Binder mutations at the surface of 2-C-methyl-D-erythritol 2,4-cyclodiphosphate synthase

The binder covers a largely hydrophobic stretch of β-sheet on bacterial 2-C-methyl-D-erythritol 2,4-cyclodiphosphate synthase, together with an adjoining helix. An 80-residue minibinder, it pairs its second strand with a target strand and lays helices across the sheet. Structures and outcomes alike are predictions from a modelled interface, not measurements.

Target sequence: MGYDIHRLVEGRPLILGGVTIPYERGLLGHSDADALAHAITDALLGALALGDIGTHFPDTDPQWAGADSLTLLHQTVALVASRGFEVVNVDASILAERPKLMPYIQSMRERLAAVLRLPCDAVSVKAKTNEGQDAVGRREAIAVHAVVLVAQRSETVDATAHT

Starting binder sequence: GRRGEFVSERFRESFSPDERAEILRALAKYYDAPRSATERVELKSGRRMAVASYVDLPDDDDAIVAAVLEQSRRDFLRVR

This is the structural model for those sequences.
């Protein structure tokens, strides 16, 4: 049973990329329901075959109860680093009919880049509508696509050549 | 902005021109994936990397997946 973080409901704040966006509805979820941060987190975990966000940060674990999604992303970046990899680039697309997201895109990029340890030009966030079609077009949901690139650090490779 | 996807200074500093061409060619297919996909890639230089594509959906609506992926693919091809 999942209350997906991409379904819009009354009485909740709308948070994307760590930015609170004025709107009468927000995304449903047990955390702050930041669909953009969650998609990037799941992409990073998947890139290294580490499972998914629910495996690492179960909503039933008191340690993570109430943690915001950028905190979970920060922990994920640390895990990537502990495996000898670094994040190189993030490309995300948000499909949302309302609200208009363009005024908030740069703030999202800045917040995400800081957590990812990337310059802003390595974090792309784009928004698009679905022209009134389906759940997104009916203003009932938001969808996110994230593509990430991680690479083995050259210093780590050189350092591990000895034993 | 839009020039930051995979042409950032970090990307250029992290990989040689030949490595960047390999990476961009490999990435193209992940903008066609209908759902989540990952690939481990070993470059000719011997360096290892991984690419992942993840789609967060409101349900199993293929039209939404196609719309999200189409926008992402168009932006990716424009950079190249």
């Amino acid at each position: 049973m999942g209350y997906d973080i991409h379904r819009l409901v009354e009485g909740r704040p709308l948070i994307l990329g760590g930015v609170t966006i004025p709107y009468e509805r927000g995304l449903l979820g047990h955390s702050d329901a930041d669909a953009l941060a969650h998609a990037i987190t799941d992409a990073l975990l998947g890139a290294l075959a580490l499972g998914d966000i629910g495996t690492h940060f179960p909503d039933t674990d008191p340690q993570w109860a109430g943690a915001d999604s950028l905190t979970l992303l920060h922990q994920t970046v640390a895990l990537v680093a502990s495996r000898g990899f670094e994040v190189v680039n993030v490309d995300a697309s948000i499909l949302a009919e309302r609200p208009k997201l363009m005024p908030y895109i740069q703030s999202m990029r800045e917040r995400l880049a800081a957590v990812l340890r990337l310059p802003c030009d390595a974090v792309s966030v784009k928004a698009k509508t679905n022209e009134g079609q389906d759940a997104v077009g009916r203003r009932e949901a938001i969808a996110v696509h994230a593509v990430v690139l991680v690479a083995q650090r050259s210093e780590t490779v050189d350092a591990t050549a000895h034993t | 902005g839009r020039r930051g996807e995979f042409v950032s200074e970090r990307f250029r500093e992290s990989f040689s021109p030949d490595e960047r061409a390999e990476i961009l060619r490999a990435l193209a297919k992940y903008y066609d994936a209908p759902r989540s996909a990952t690939e481990r890639v070993e470059l000719k230089s011997g360096r290892r990397m991984a690419v992942a594509s993840y789609v967060d959906l409101p349900d199993d609506d293929d039209a939404i997946v196609a719309a999200v992926l189409e926008q992402s693919r168009r932006d990716f091809l424009r950079v190249r």

All mutations are in the binder, and each variant is compared with the parent sequence, the best design up to that point.

1. For binding to the target, p.Arg10His + p.Arg40Gln + p.Met49Asp + p.Val55Ile is predicted to be strongly detrimental. No reliable pose emerges. In the parent sequence, first-helix Arg10 forms a salt bridge with target Glu86, first-strand Arg40 bonds to target backbone, and second-strand Met49 and Val55 touch the sheet. Losing the arginines and placing a carboxylate beside target Leu149 could both contribute.

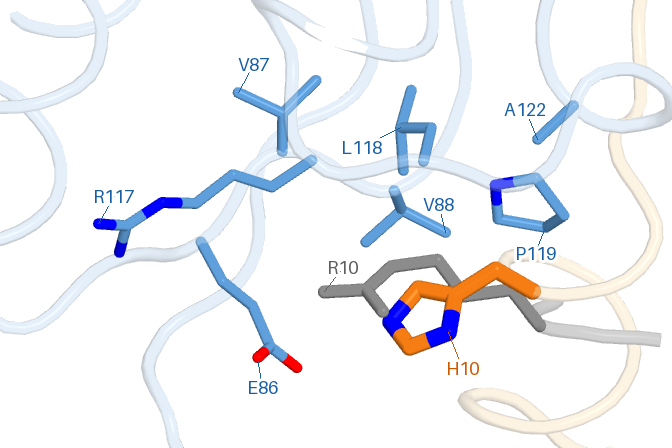
p.Arg10His, overlaid on the parent pose near target Glu86 and Val88, with the old side chain gray, the new one orange and target residues blue. The close-ups each come from a single predicted structure, whose polar contacts are dashed; the discussion ignores those that don't recur across predictions.

2. The variant p.Glu5Lys shows essentially no predicted change from the parent sequence. Loop residue Glu5 has no stable contact, and lysine only grazes target Asn89 and Ser124, which may explain why charge reversal matters little.

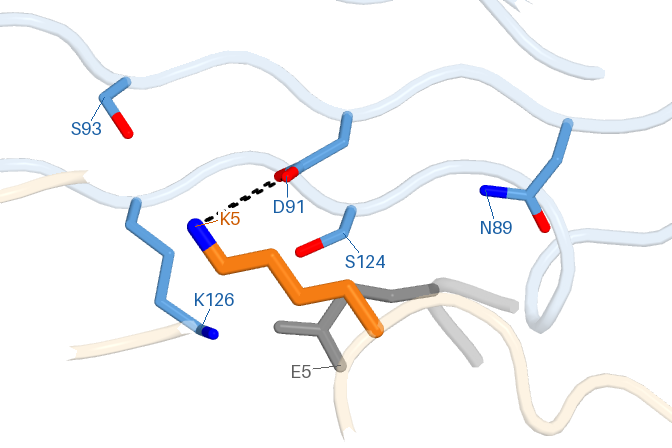
p.Glu5Lys beside target Asn89, Ser124 and Lys126.

3. The mutation p.Tyr31Phe weakens predicted binding. This second-helix ring still rests on target His145 and Val147, but its hydrogen bond to target Asp91 disappears with the hydroxyl, suggesting that ring packing is only part of tyrosine's contribution.

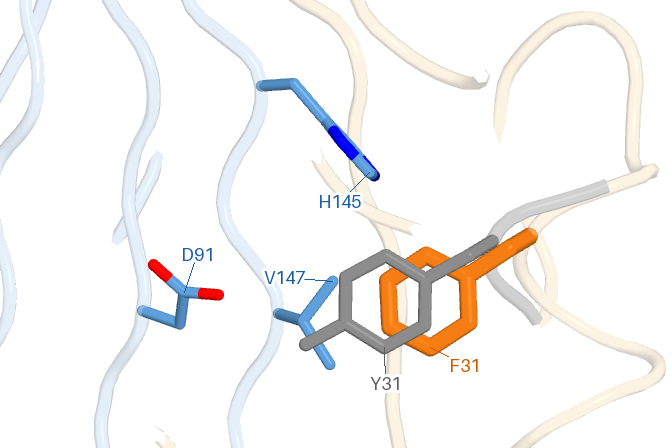
p.Tyr31Phe with target Asp91, His145 and Val147.

4. Predicted affinity increases following p.Met49Val, which enters the parent sequence. Both side chains contact target Leu149 and Ala151, so contacts explain little. The β-branched valine may suit the binder's pairing strand better than flexible methionine does.

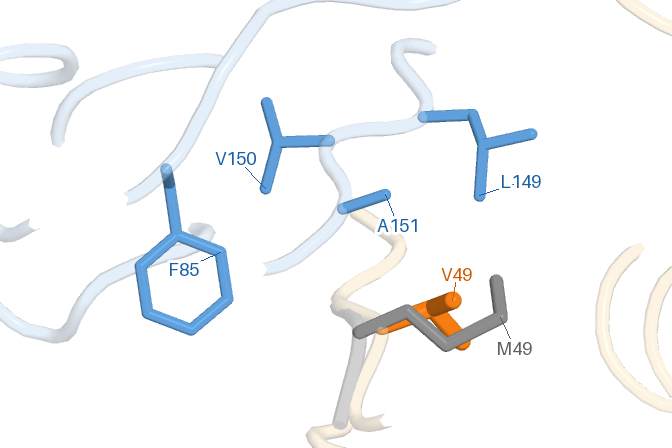
p.Met49Val with target Leu149 and Ala151.

5. The predicted effect of p.Ser8Tyr + p.Arg10Ile + p.Asp56Tyr + p.Asp59Val on binding is severely detrimental. Binder loop position 8 loses its hydrogen bond to target Asn89, and position 10 its salt bridge and bonds to target backbone. The pose shifts, and binder Phe6 loses packing. These losses probably outweigh the wider contacts of second-strand Tyr56, while loop position 59 remains unengaged.

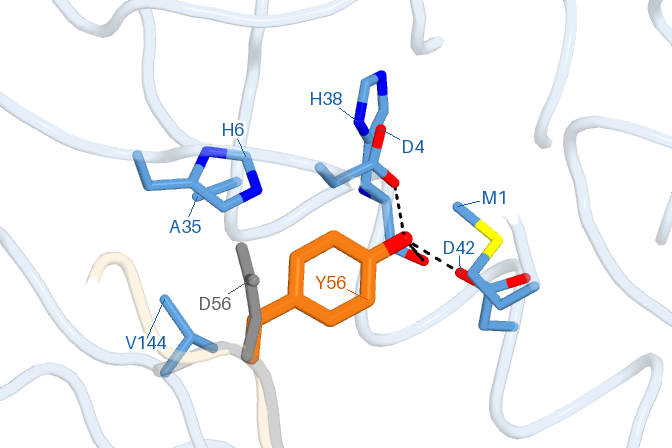
p.Asp56Tyr among target His6, Ala35, His38 and Val144.

6. For modelled binding, p.Tyr31His + p.Asp59Asn is detrimental. The shorter histidine keeps neither the bond to target Asp91 nor the packing against target Val147. Binder position 59 has no stable contact either way, so the lost tyrosine is the likelier cause, in keeping with variant 3.

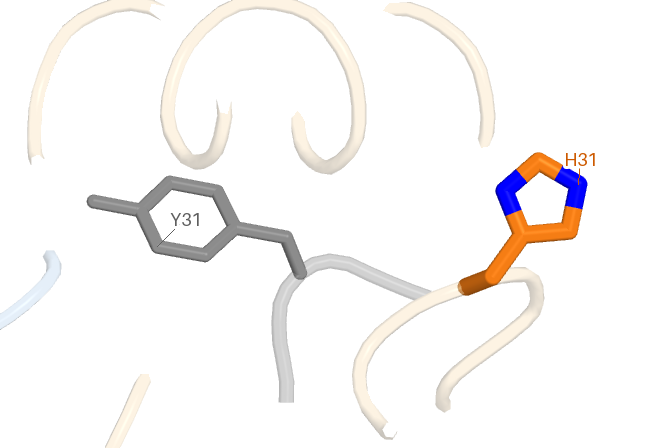
p.Tyr31His, with the old binder overlaid on the new pose and no target residue near enough to draw.

7. The variant p.Phe15Leu is a predicted regression from the parent sequence. From the loop after the first helix, Phe15 reaches target Val88, Leu149 and Ala151. Leucine makes no lasting contact and appears too short to cover this hydrophobic patch. Binder Ser8 and Glu9 also lose hydrogen bonds.

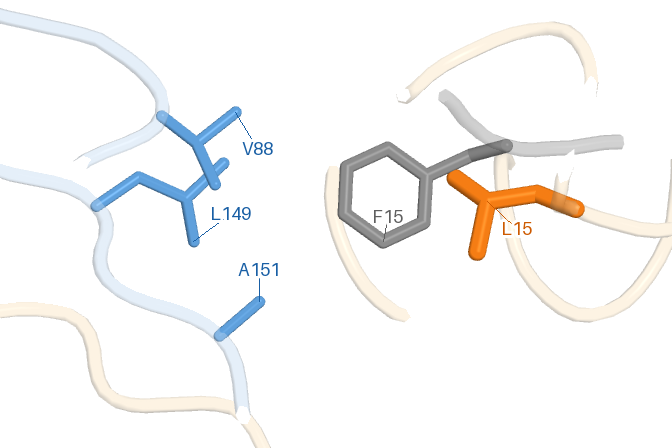
p.Phe15Leu with target Val88, Leu149 and Ala151.

8. The mutation p.Ser53Ile weakens computed binding. In the pairing strand, it exchanges a hydrogen bond to target His145 for packing against that residue and target Val147. Binder Arg40 and Val49 lose contacts, suggesting that the added bulk disturbs the fit.

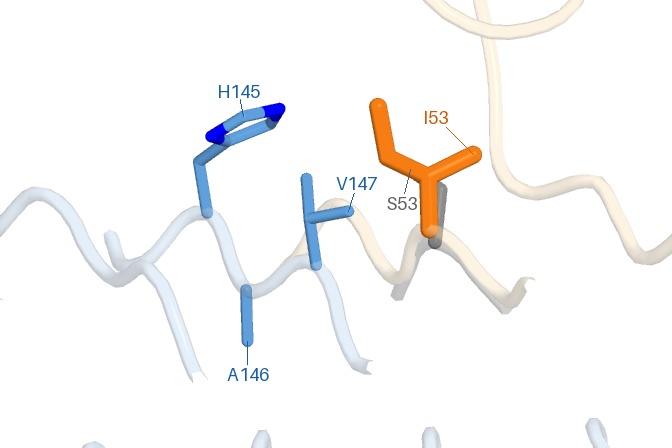
p.Ser53Ile with target His145 and Val147.

9. Expected affinity increases following p.Glu5Arg + p.Asp56Phe + p.Leu57Ala + p.Pro58Ser, and all are carried forward. Phe56 keeps the strand pairing and adds nonpolar packing against target Leu27, Ala35 and Val144. In the following loop, Ser58 bonds to the backbone of target Ile142, and Asp59 gains a salt bridge with target Arg139. Ala57 only brushes the target, while Arg5 lies near the like charge of target Lys126. The new packing and bonds plausibly dominate, but this variant cannot apportion credit.

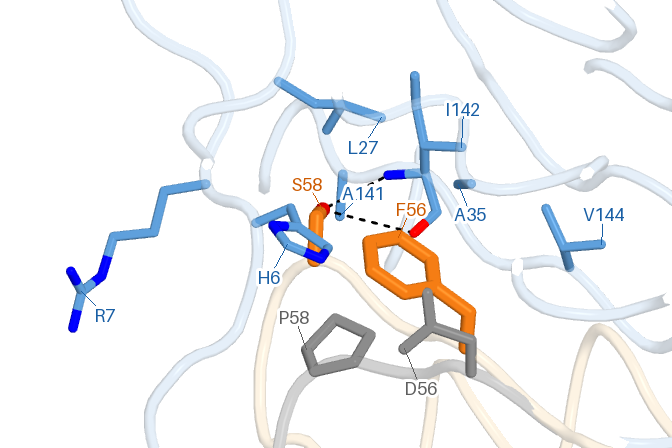
p.Asp56Phe + p.Pro58Ser with target His6, Leu27, Ala35, Ile142 and Val144.

10. The predicted effect of p.Leu69Val + p.Ser72Ala is neutral, and the parent sequence stands. In the third helix, Val69 scarcely reaches target His145, and Ala72 touches it without serine's hydrogen bond. Neither the longer leucine nor the hydroxyl seems essential.

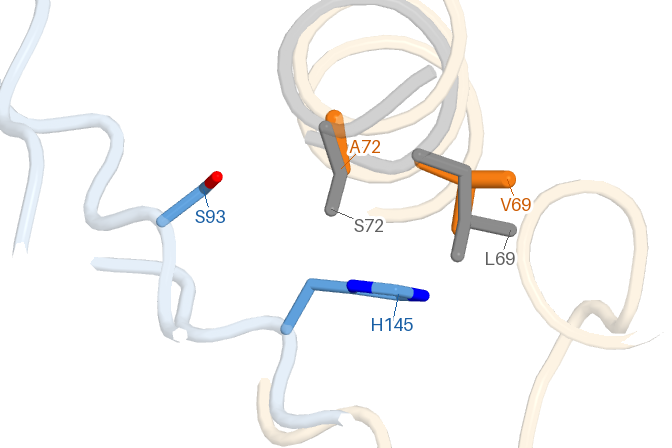
p.Leu69Val + p.Ser72Ala near target Ser93 and His145.

11. For predicted binding, p.Glu13Gln + p.Ser14Asn + p.Arg35Lys + p.Gln71Arg is neutral and is not retained. First-helix positions 13 and 14 and loop position 35 make little or no contact. Third-helix Arg71 stays against target Lys128 and adds a hydrogen bond to target Asn130, perhaps offset by repulsion from the lysine.

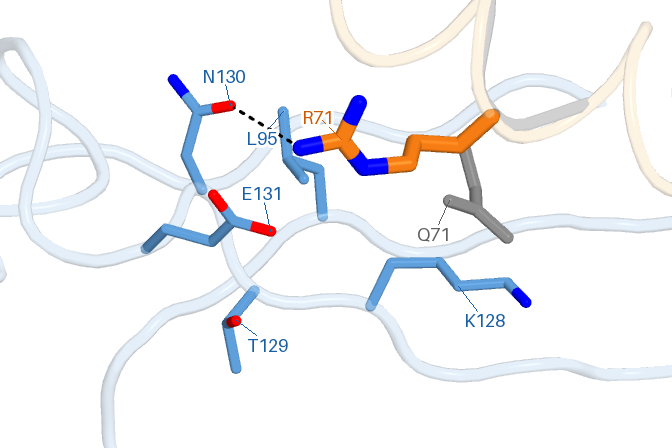
p.Gln71Arg with target Lys128 and Asn130.

12. The reversion p.Ser58Pro is a computed regression from the parent sequence. Proline rests against target His6 but forfeits the bonds to target Ile142, presumably because it has neither a backbone NH nor a hydroxyl. This isolates Ser58 as a contributor to variant 9.

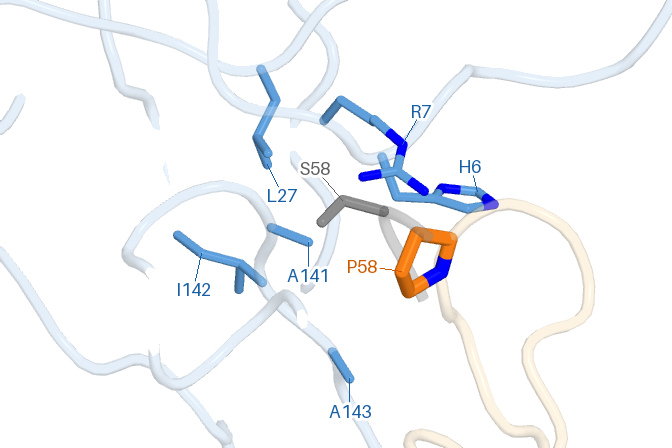
p.Ser58Pro with target His6, Arg7 and Ile142.

13. The pair p.Phe15Leu + p.Tyr30Val greatly strengthens predicted binding and joins the parent sequence. Second-helix Val30 settles against target Val147, which tyrosine only grazed. Leu15 again loses contact, but binder Phe11 now covers target Val88 and Ala151, and binder Arg5 leaves target Lys126. Because p.Phe15Leu alone is unfavorable in variant 7, the smaller Val30 may permit a better fit, although it is never tested alone and the background has changed.

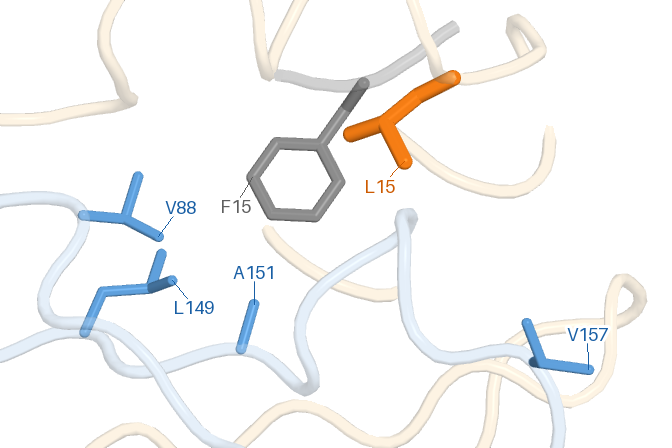
p.Phe15Leu with target Val88, Leu149, Ala151 and Val157.

14. Modelled affinity is maintained following p.Arg3Asn + p.Tyr54Thr, and neither is kept. Loop residue Asn3 is peripheral. Thr54 preserves strand pairing with target Ala146 and bonds to the backbone of target Ala39 and Ala43, possibly compensating for the lost ring.

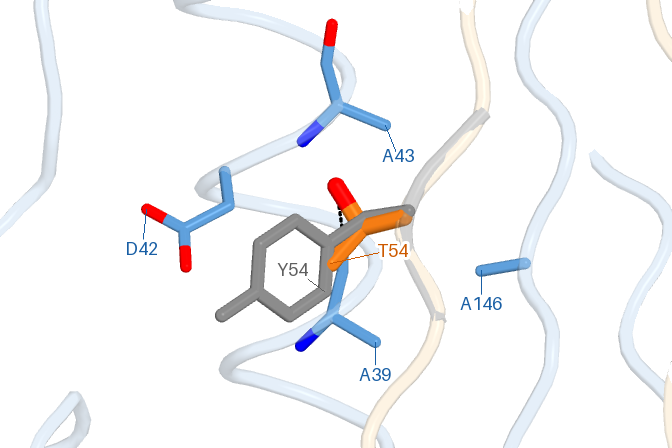
p.Tyr54Thr with target Ala39, Asp42, Ala43 and Ala146.

15. The expected effect of p.Asp59Gln on binding is neutral, so aspartate stays. Glutamine trades the salt bridge with target Arg139 for contact with target Ala141, implying that this loop charge is dispensable.

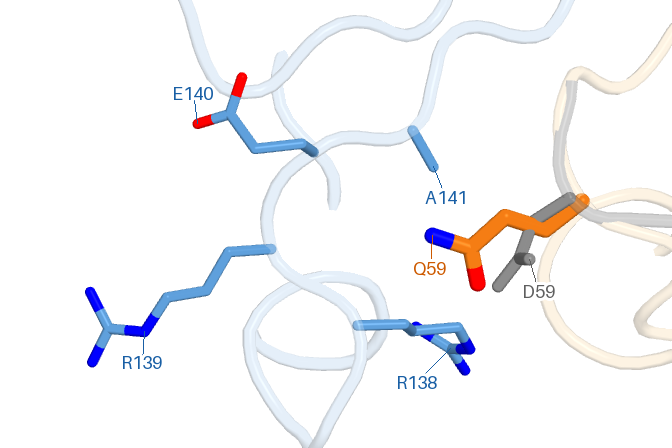
p.Asp59Gln near target Arg139 and Ala141.

16. For binding, p.Gly4Glu + p.Leu27Gly + p.Ala50Ile + p.Ser72Asp is predicted to be strongly detrimental. The variant cannot be placed reliably, so explanations are tentative. Isoleucine may crowd target Ala47 where second-strand Ala50 fits, glycine may destabilize the binder's second helix, and Asp72 puts a charge at a site packed against target His145. Binder Gly4 has no stable contact to lose.

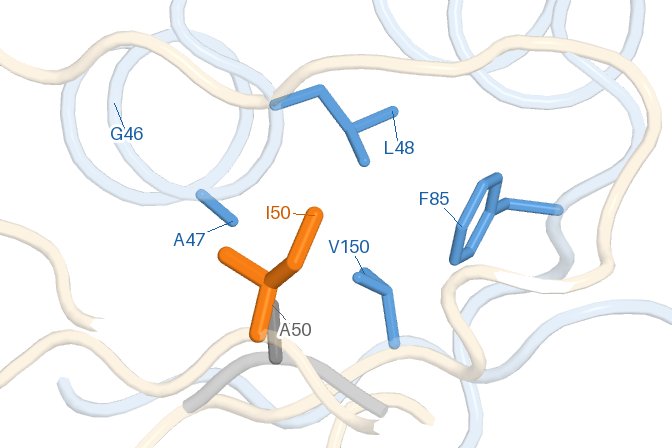
p.Ala50Ile overlaid on the parent pose near target Ala47, Phe85 and Val150.

17. The variant p.Val7Ser + p.Ala50Val + p.Ser53Tyr + p.Leu69Glu is a large predicted regression. Loop residue Ser7 loses valine's hydrophobic contact with target Leu149. Val50 and Tyr53 keep their predecessors' partners but add bulk to the pairing strand, while Glu69 brings a charge against target His145. Crowding and charge burial are plausible costs that cannot be separated here.

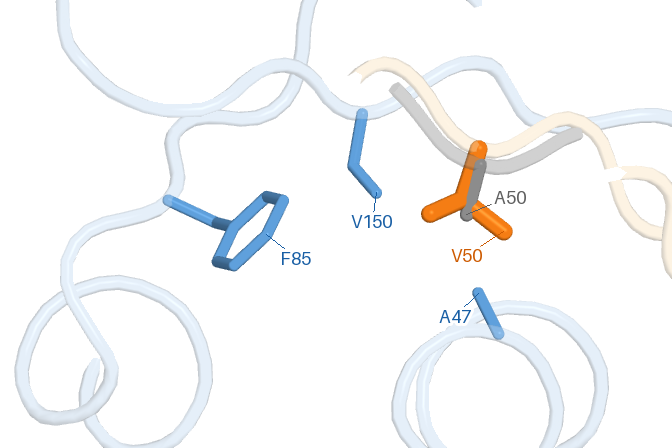
p.Ala50Val with target Ala47, Phe85 and Val150.

The best design overall is variant 13, which is confidently modelled and predicted to bind far better than the start. It carries p.Glu5Arg + p.Phe15Leu + p.Tyr30Val + p.Met49Val + p.Asp56Phe + p.Leu57Ala + p.Pro58Ser.

Final sequence: GRRGRFVSERFRESLSPDERAEILRALAKVYDAPRSATERVELKSGRRVAVASYVFASDDDDAIVAAVLEQSRRDFLRVR

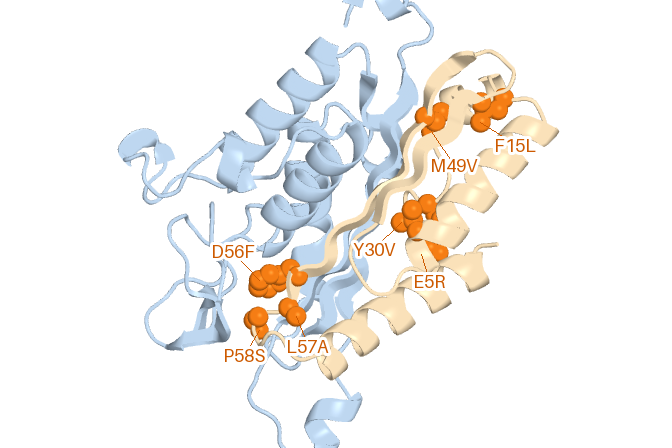
The final complex, with the target pale blue, the binder pale orange and side chains that differ from the start as orange spheres.

The predictions favor a binder whose backbone, from Arg48 to Ser58, pairs with the target from Gln152 to Ile142. Along this binder segment they favor valine at 49, serine at 53 and 58 and, on evidence from combined mutations, alanine at 50 and phenylalanine at 56. Over the sheet, they favor binder Tyr31 for its hydrogen bond to target Asp91, and hydrophobic cover of target Val88, Val147 and Leu149, supplied by binder Val7, Phe11 and Val30, the last introduced together with Leu15.

Binder positions 54, 59 and 71 tolerate the substitutions tried. The predictions argue against proline at 58, bulk at 53 and loss of the hydroxyl at 31. Less certainly, they also disfavor enlarging position 50, removing Arg10, and placing acidic side chains at the packed positions 49, 69 and 72.